Binder variants against a gamma-glutamylcyclotransferase AIG2-like protein

The target is the gamma-glutamylcyclotransferase AIG2-like domain-containing protein from Oceanithermus.

Target sequence: MEVAGVFAYGSLLPGERYHAVARRAGLLRRTPARLEGHRLYALPAGYPAAVPGAGAVEGELFEFRDLEAALRVLDRFEAADGLYRRVVVRVKTPAGVRRAWAYLAEAAAVARRGGVPWPSGRWRGRRA

Starting minibinder sequence: SEEEIEERIEKESREIAKEFLEKYGDDVDEDGEPLVSEEQLKDLAEKLIAIVPSDDYIAEALIVAFEYLSDNNEAIGKLFAIYIRENDN

The two are predicted to dock like this:
């Protein structure tokens, strides 16, 4: 199973502050997606982090015109402060399970940053 | 038009980032680490925000500058990315 794209669950989502990063990276297609076996946290700085654990995280599968080029853009933006690592995950979509890159954190790193559990697992729509 | 606004923001944000590197890009300590301060990064962000016609374009201006900085001075680009994410309420 080939990696289809990037699973976005936070600031890259449509309507979130940095969706423009995904557009500039060549975003082509978006599909609703769920990442099981992960738990979402809210950081004091105002953005989320997903960590392996009991739960699920809601988001979207982003497919790009050129995935390798898109990853170069996203890696520079998402990994700059050392919190996130890019890993391959499996996400559930209406069309089935897809492999995707995701920017995830470790529990210890989230704790050091003062992260608090976000039990709904859904970052988008929290302000409405 | 929105296309004209976006083209202007692209051009001006890149010029602001270029001027920033001309002024501070060689400002390094003995180990080659950037001496750029948080206050200088704040000033950069404020200049970028000042050129946008509305808040809808703030992220675009910041990201254009980030891309330019990263392409031309990776260490400063990294510092700017950290700054804008930590100061994004």

Every structure and binding outcome described here is a computational prediction, and none comes from an assay.

Round 1. Does I58L+D71F reduce how well the binder holds onto the target?

Prediction: Yes, the modelled hold is reduced, and the starting design stays. In the binder's third helix, Ile58 only grazes target Arg17, while Asp71 forms a salt bridge with target Arg76. The variant has no reliable bound arrangement. Phenylalanine cannot supply the negative charge that pairs with arginine, which is a plausible cause, although the two mutations are not tested apart.

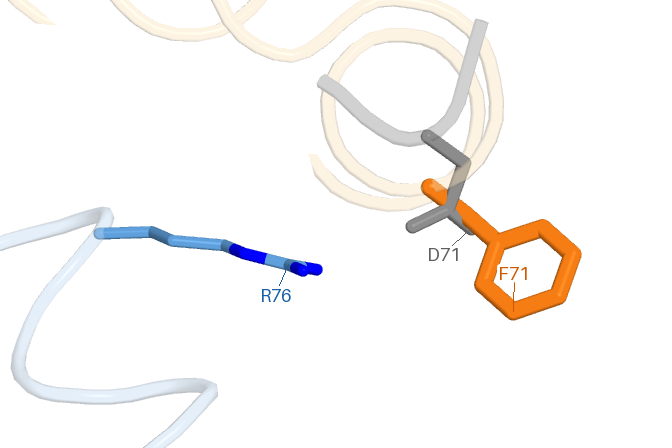
D71F is shown with target Arg76, with the old side chain in gray, the new one in orange and the target residue in blue. In every panel, a dashed line is a polar contact in that particular model; the text goes by what most predictions agree on, which may be fewer bonds.

Round 2. What is the verdict on K78M+R85L?

Prediction: Detrimental, so neither mutation is kept. In the binder's fourth helix, Lys78 rests against target Ala80. Binder Arg85 lies against target Tyr47, Phe77 and Glu78, hydrogen bonds to the backbone of the latter two, and forms a salt bridge with Glu78. The variant cannot be placed with confidence. Leucine offers none of arginine's polar interactions, but the change at position 78 may share the blame.

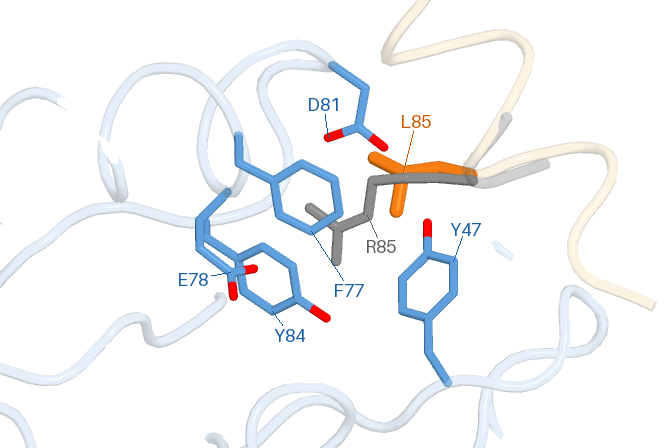
R85L is shown with target Tyr47, Phe77, Glu78 and Asp81, with the variant laid onto the earlier design's pose.

Round 3. Is E60D good or bad for binding?

Prediction: Neither good nor bad, and the starting design remains the best so far. Glu60, in the binder's third helix, forms a salt bridge with target Arg24, whereas the shorter Asp60 pairs with neighbouring Arg23. Contacts around target Tyr18 are both gained and lost. Adjacent arginines on the target seem to give either acid a partner.

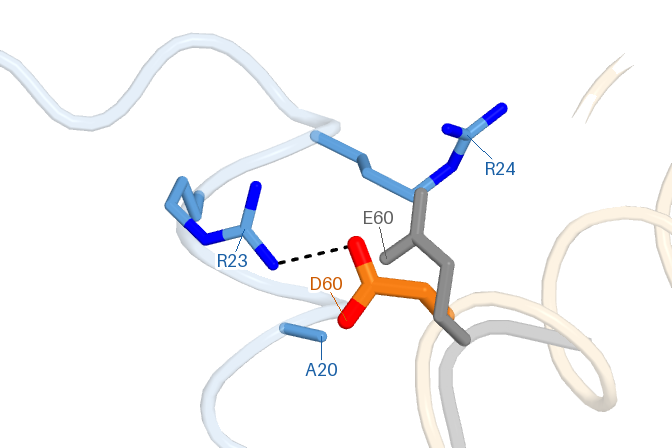
E60D is shown with target Ala20, Arg23 and Arg24.

Round 4. Does E67D loosen the binder's hold on the target?

Prediction: Yes, a weaker hold is expected, and the mutation is dropped. Glu67, in the binder's third helix, lies along target Arg24 and forms a salt bridge with it. Aspartate keeps the charge but is one carbon shorter, and no dependable complex emerges. Reach probably matters here as well as charge.

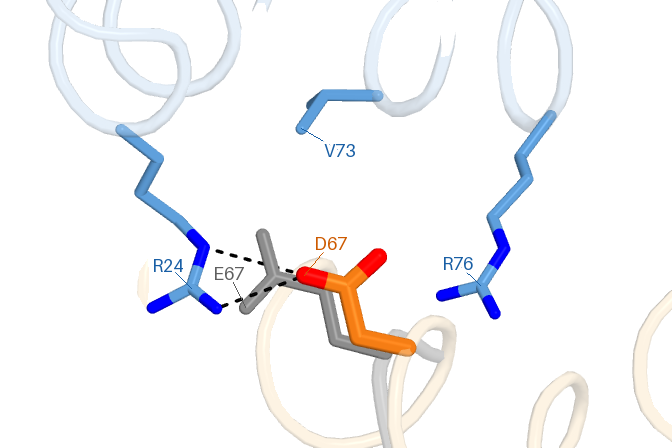
E67D is shown with target Arg24, Val73 and Arg76.

Round 5. What is the verdict on E10W?

Prediction: Detrimental, so binder Glu10 stays. From the first helix, this glutamate also forms a salt bridge with target Arg24. With tryptophan, the binder's position on the target becomes uncertain. The lost charge, the bulky ring or both could be responsible.

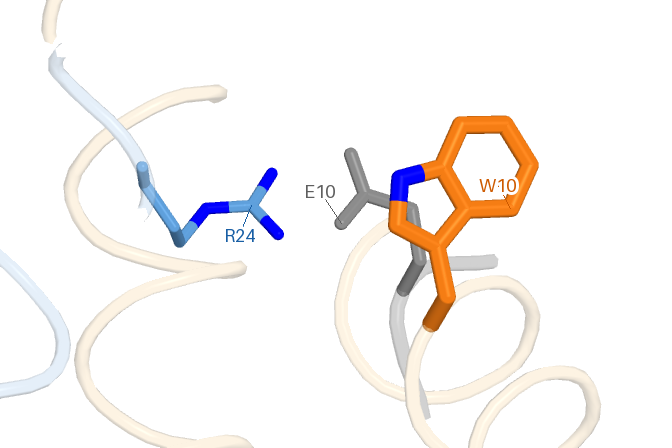
E10W is shown with target Arg24.

Round 6. Is A59L+R85M good or bad for binding?

Prediction: Bad, and the pair is set aside. Ala59, in the binder's third helix, sits against target Tyr18, and binder Arg85 bonds to target Phe77 and Glu78. The variant yields no trustworthy pose. Leucine may crowd the tyrosine, and methionine, though long and flexible, lacks arginine's charged, hydrogen-bonding tip. Either mutation could account for the result.

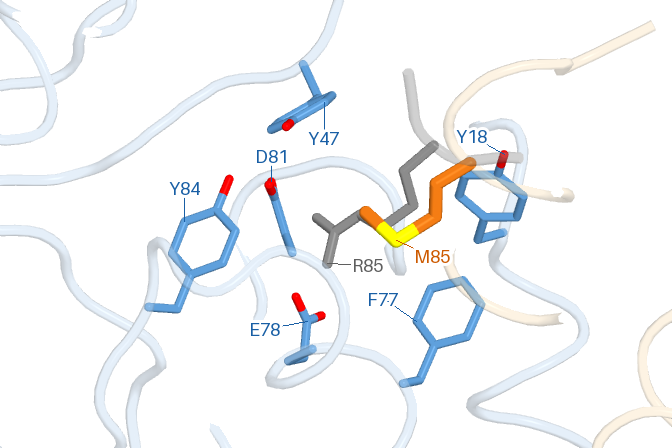
R85M is shown with target Tyr18, Tyr47, Phe77 and Glu78.

Round 7. Does R85N reduce how well the binder holds onto the target?

Prediction: Yes, the computed hold is reduced, and binder Arg85 is retained. Here the fourth-helix arginine changes alone, and that is enough to leave the binding arrangement unresolved. Asparagine can donate hydrogen bonds, but it has no charge to pair with target Glu78 and is probably too short to reach the backbone of target Phe77 and Glu78.

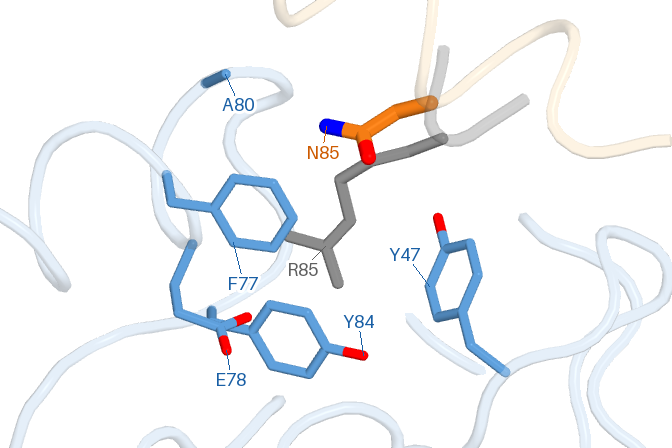
R85N is shown with target Tyr47, Phe77, Glu78 and Ala80.

Round 8. What is the verdict on D88Y?

Prediction: Beneficial, and this variant becomes the best design so far. Asp88, in the loop at the binder's end, lies against target Arg17, forms a salt bridge with it and hydrogen bonds to target Tyr18. Tyr88 instead hydrogen bonds to both through its own backbone. New hydrogen bonds also join the backbone of binder Ile84 to target Tyr18, and binder Glu86 to target Tyr47, while binder Ile63 trades target Phe77 for Ala20. Better seating of the binder's tail may outweigh the lost salt bridge.

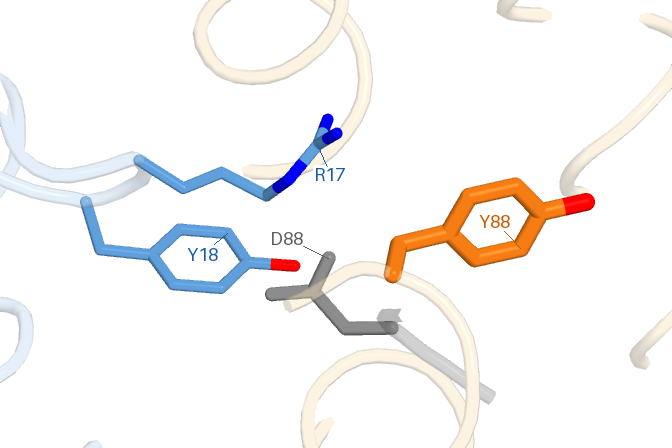
D88Y is shown with target Arg17 and Tyr18.

Round 9. Is I63M good or bad for binding?

Prediction: Bad, so the best design so far keeps Ile63. This third-helix residue nestles against target Tyr18, Ala20 and Val21. Methionine reaches Phe77 in place of Ala20, but the salt bridges from binder Glu10 to target Arg24 and from binder Glu60 to target Arg23 disappear. The branched, stiffer isoleucine may position the helix better for those charge pairs.

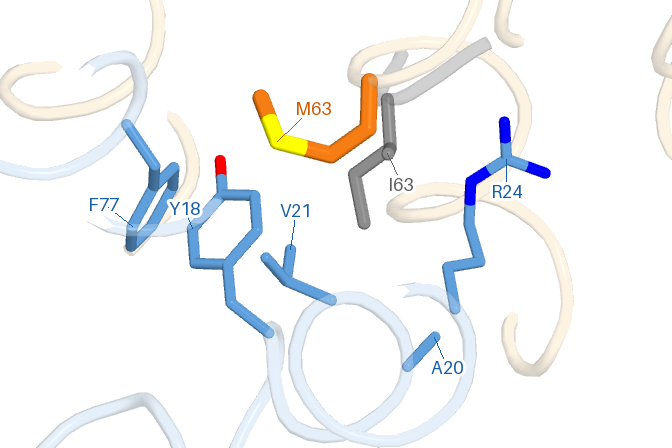
I63M is shown with target Tyr18, Ala20, Val21, Arg24 and Phe77.

Round 10. Does Y88A weaken the binder's hold on the target?

Prediction: Yes, the modelled hold weakens, and binder Tyr88 stays. Alanine in this loop still touches target Arg17 and Tyr18, but the backbone hydrogen bonds to them are gone, as is the contact between binder Ala59 and target Arg17. Since alanine has the same backbone atoms, the tyrosine side chain may help indirectly by orienting the loop.

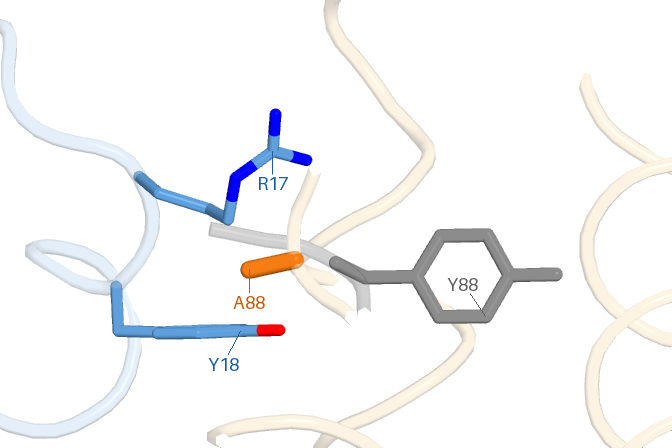
Y88A is shown with target Arg17 and Tyr18.

Round 11. What is the verdict on R85E?

Prediction: Strongly detrimental, and the mutation is rejected. In the best design so far, binder Arg85 forms salt bridges with target Glu78 and Asp81 and hydrogen bonds to the target backbone at Phe77 and Glu78. No credible complex emerges with glutamate. It likely repels the target's acids, and it cannot donate those hydrogen bonds, which would explain a larger penalty than with neutral replacements.

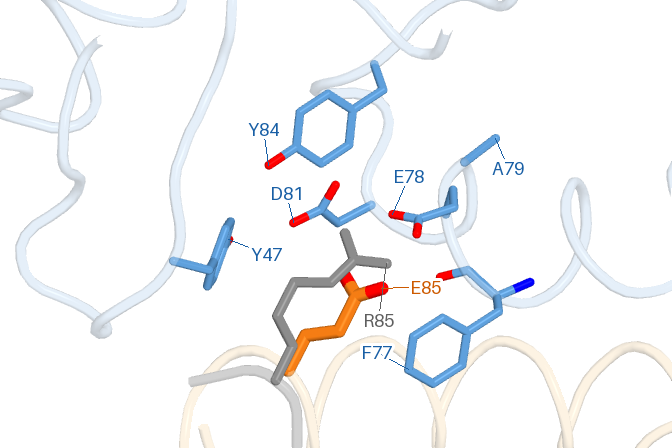
R85E is shown with target Tyr47, Phe77, Glu78 and Asp81.

Round 12. Is A59G good or bad for binding?

Prediction: Good, by a large margin, and A59G joins D88Y in the best design so far. Binder Ala59 presses against target Arg17 and Tyr18, while glycine hardly brushes them. Other third-helix residues gain contacts: Ile58 with target Arg17, Ile63 with target Phe77, and Glu67 with target Arg24. Binder Tyr88 loses its backbone hydrogen bond to Arg17. Glycine usually costs a helix some stability, but removing the methyl group seems to let this one settle more snugly onto the target.

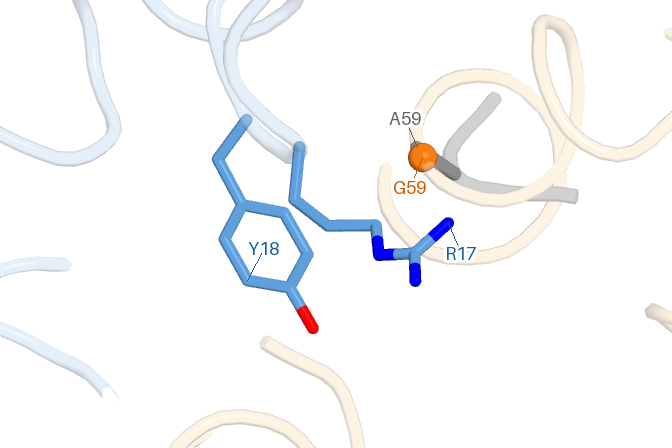
A59G is shown with target Arg17 and Tyr18.

Round 13. Does I58F+I84R reduce how well the binder holds onto the target?

Prediction: Yes, a reduced hold is expected, and neither mutation is carried forward. Binder Ile58 leans on target Arg17, which Phe58 scarcely reaches. In the binder's fourth helix, Arg84 keeps Ile84's contact with target Tyr18 and adds Phe77, but loses the backbone hydrogen bond to Tyr18. New contacts elsewhere with target Tyr84 and Arg127 apparently do not compensate, and the share of each mutation is unknown.

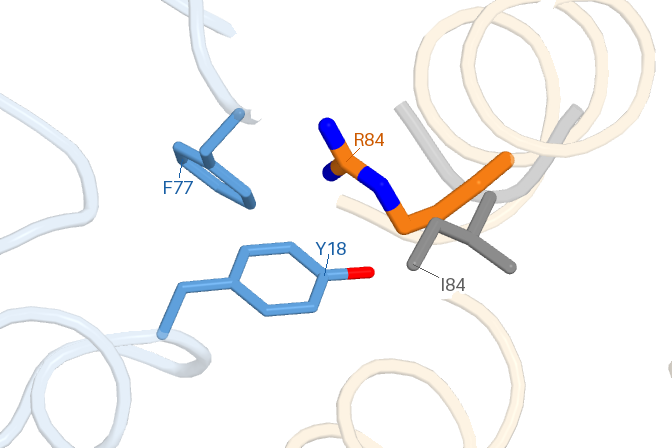
I84R is shown with target Tyr18 and Phe77.

Round 14. What is the verdict on E86D?

Prediction: Neutral, and the best design so far is unchanged. Glu86, in the binder's fourth helix, hydrogen bonds to target Tyr47 and sits near the like charge of target Asp81. Aspartate loses the hydrogen bond and remains near Asp81, which suggests that this bond contributes little.

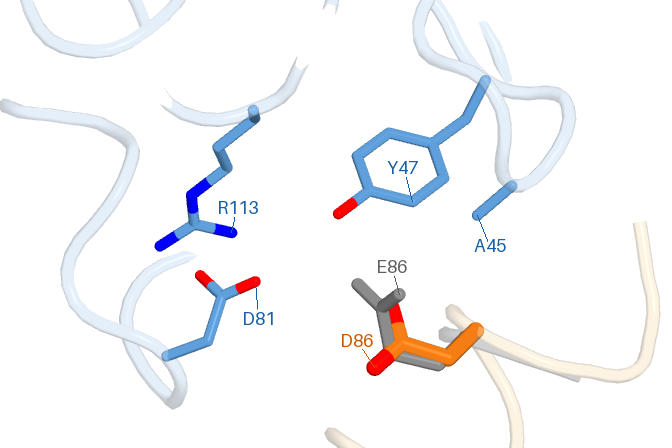
E86D is shown with target Ala45, Tyr47, Asp81 and Arg113.

Round 15. Is E6R+I58M good or bad for binding?

Prediction: Good, and both mutations enter the best design so far. In the binder's first helix, Glu6 has no lasting contact with the target, whereas Arg6 lies against target Arg23 despite their like charges. Binder Met58 rests on target Arg17 as isoleucine does, and binder Asp55 gains a salt bridge and a backbone hydrogen bond with that arginine. Flexible methionine may make room for this pairing, but neither mutation can be credited alone.

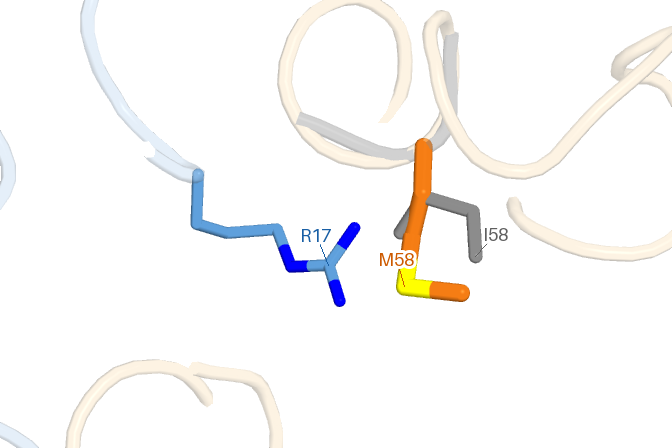
I58M is shown with target Arg17.

Round 16. Does S70E loosen the binder's hold on the target?

Prediction: Yes, the computed hold is far weaker, so binder Ser70 stays. This small third-helix residue sits against target Arg76. Glutamate might look like a natural partner for arginine, yet the variant has no convincing placement. There may be too little room, or too much negative charge beside binder Glu67 and Asp71, but no new contacts are available to settle the cause.

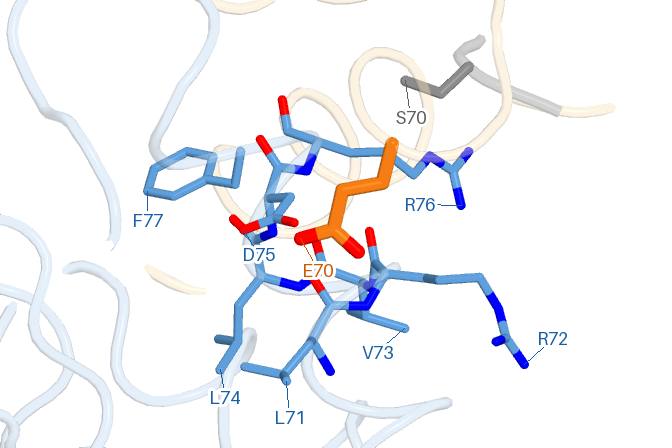
S70E is shown with target Arg72, Val73, Asp75, Arg76 and Phe77, with the variant laid onto the earlier design's pose.

Round 17. What is the verdict on R6Y+G59Y?

Prediction: Strongly detrimental, and both mutations are discarded. Binder Arg6 lies against target Arg23, and binder Gly59 only skims target Arg17 and Tyr18. With tyrosine at both positions, the bound arrangement is uncertain. Crowding at position 59 would fit glycine's advantage over alanine, although the loss of Arg6 may also count.

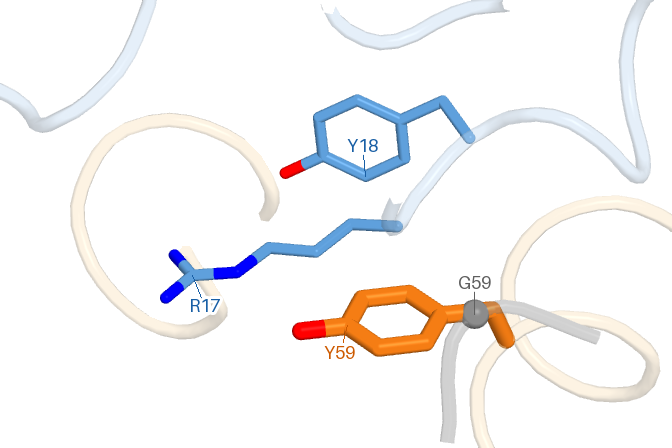
G59Y is shown with target Arg17 and Tyr18.

Round 18. Is G59W good or bad for binding?

Prediction: Very bad, so binder Gly59 is kept. Tryptophan lies against target Arg17 and Tyr18, binder Arg85 gains contact with Tyr18, and binder Tyr88 regains its backbone hydrogen bond to Arg17. However, binder Asp55 and Met58 lose their interactions with Arg17. The large ring appears to make its own contacts at the expense of more valuable ones along the third helix.

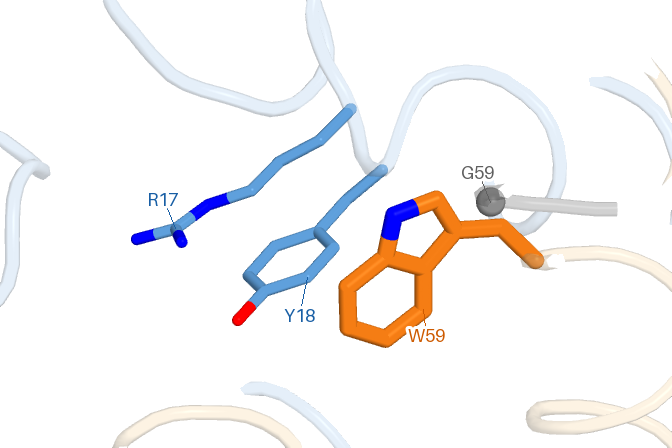
G59W is shown with target Arg17 and Tyr18.

The best design overall is the one from round 15, which carries E6R+I58M+A59G+D88Y. It is predicted to bind far better than the starting design, and its interface is modelled with confidence.

Final minibinder sequence: SEEEIRERIEKESREIAKEFLEKYGDDVDEDGEPLVSEEQLKDLAEKLIAIVPSDDYMGEALIVAFEYLSDNNEAIGKLFAIYIRENYN

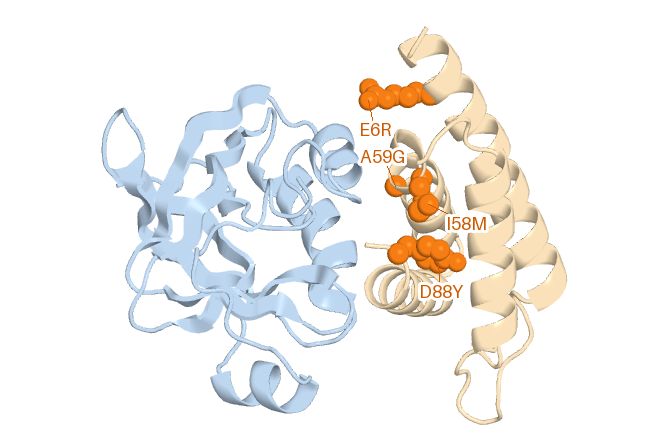
The final complex is shown with the target in pale blue, the binder in pale orange and the side chains that differ from the start as orange spheres.

Against this target, the predictions favor a binder whose third and fourth helices carry most of the interface, with hydrophobic contacts flanked by charge pairs. Binder Leu62, Ile63, Phe66 and Ile84 together cover target Tyr18, Val21 and Phe77, with isoleucine preferred to methionine at position 63. Acids at binder positions 10, 55, 60, 67 and 71 meet the target's Arg17, Arg23, Arg24 and Arg76. Position 67 does better with glutamate than aspartate, while positions 60 and 86 accept either. Binder position 85 calls for arginine, which engages both the target backbone and the acids Glu78 and Asp81.

Near target Arg17 and Tyr18, the predictions favor glycine at binder position 59 and tyrosine at 88. Binder Met58 is favored in combination with Arg6. The changes to avoid are added bulk at binder position 59, glutamate at 70, tryptophan at 10, and a neutral or, above all, acidic residue at 85.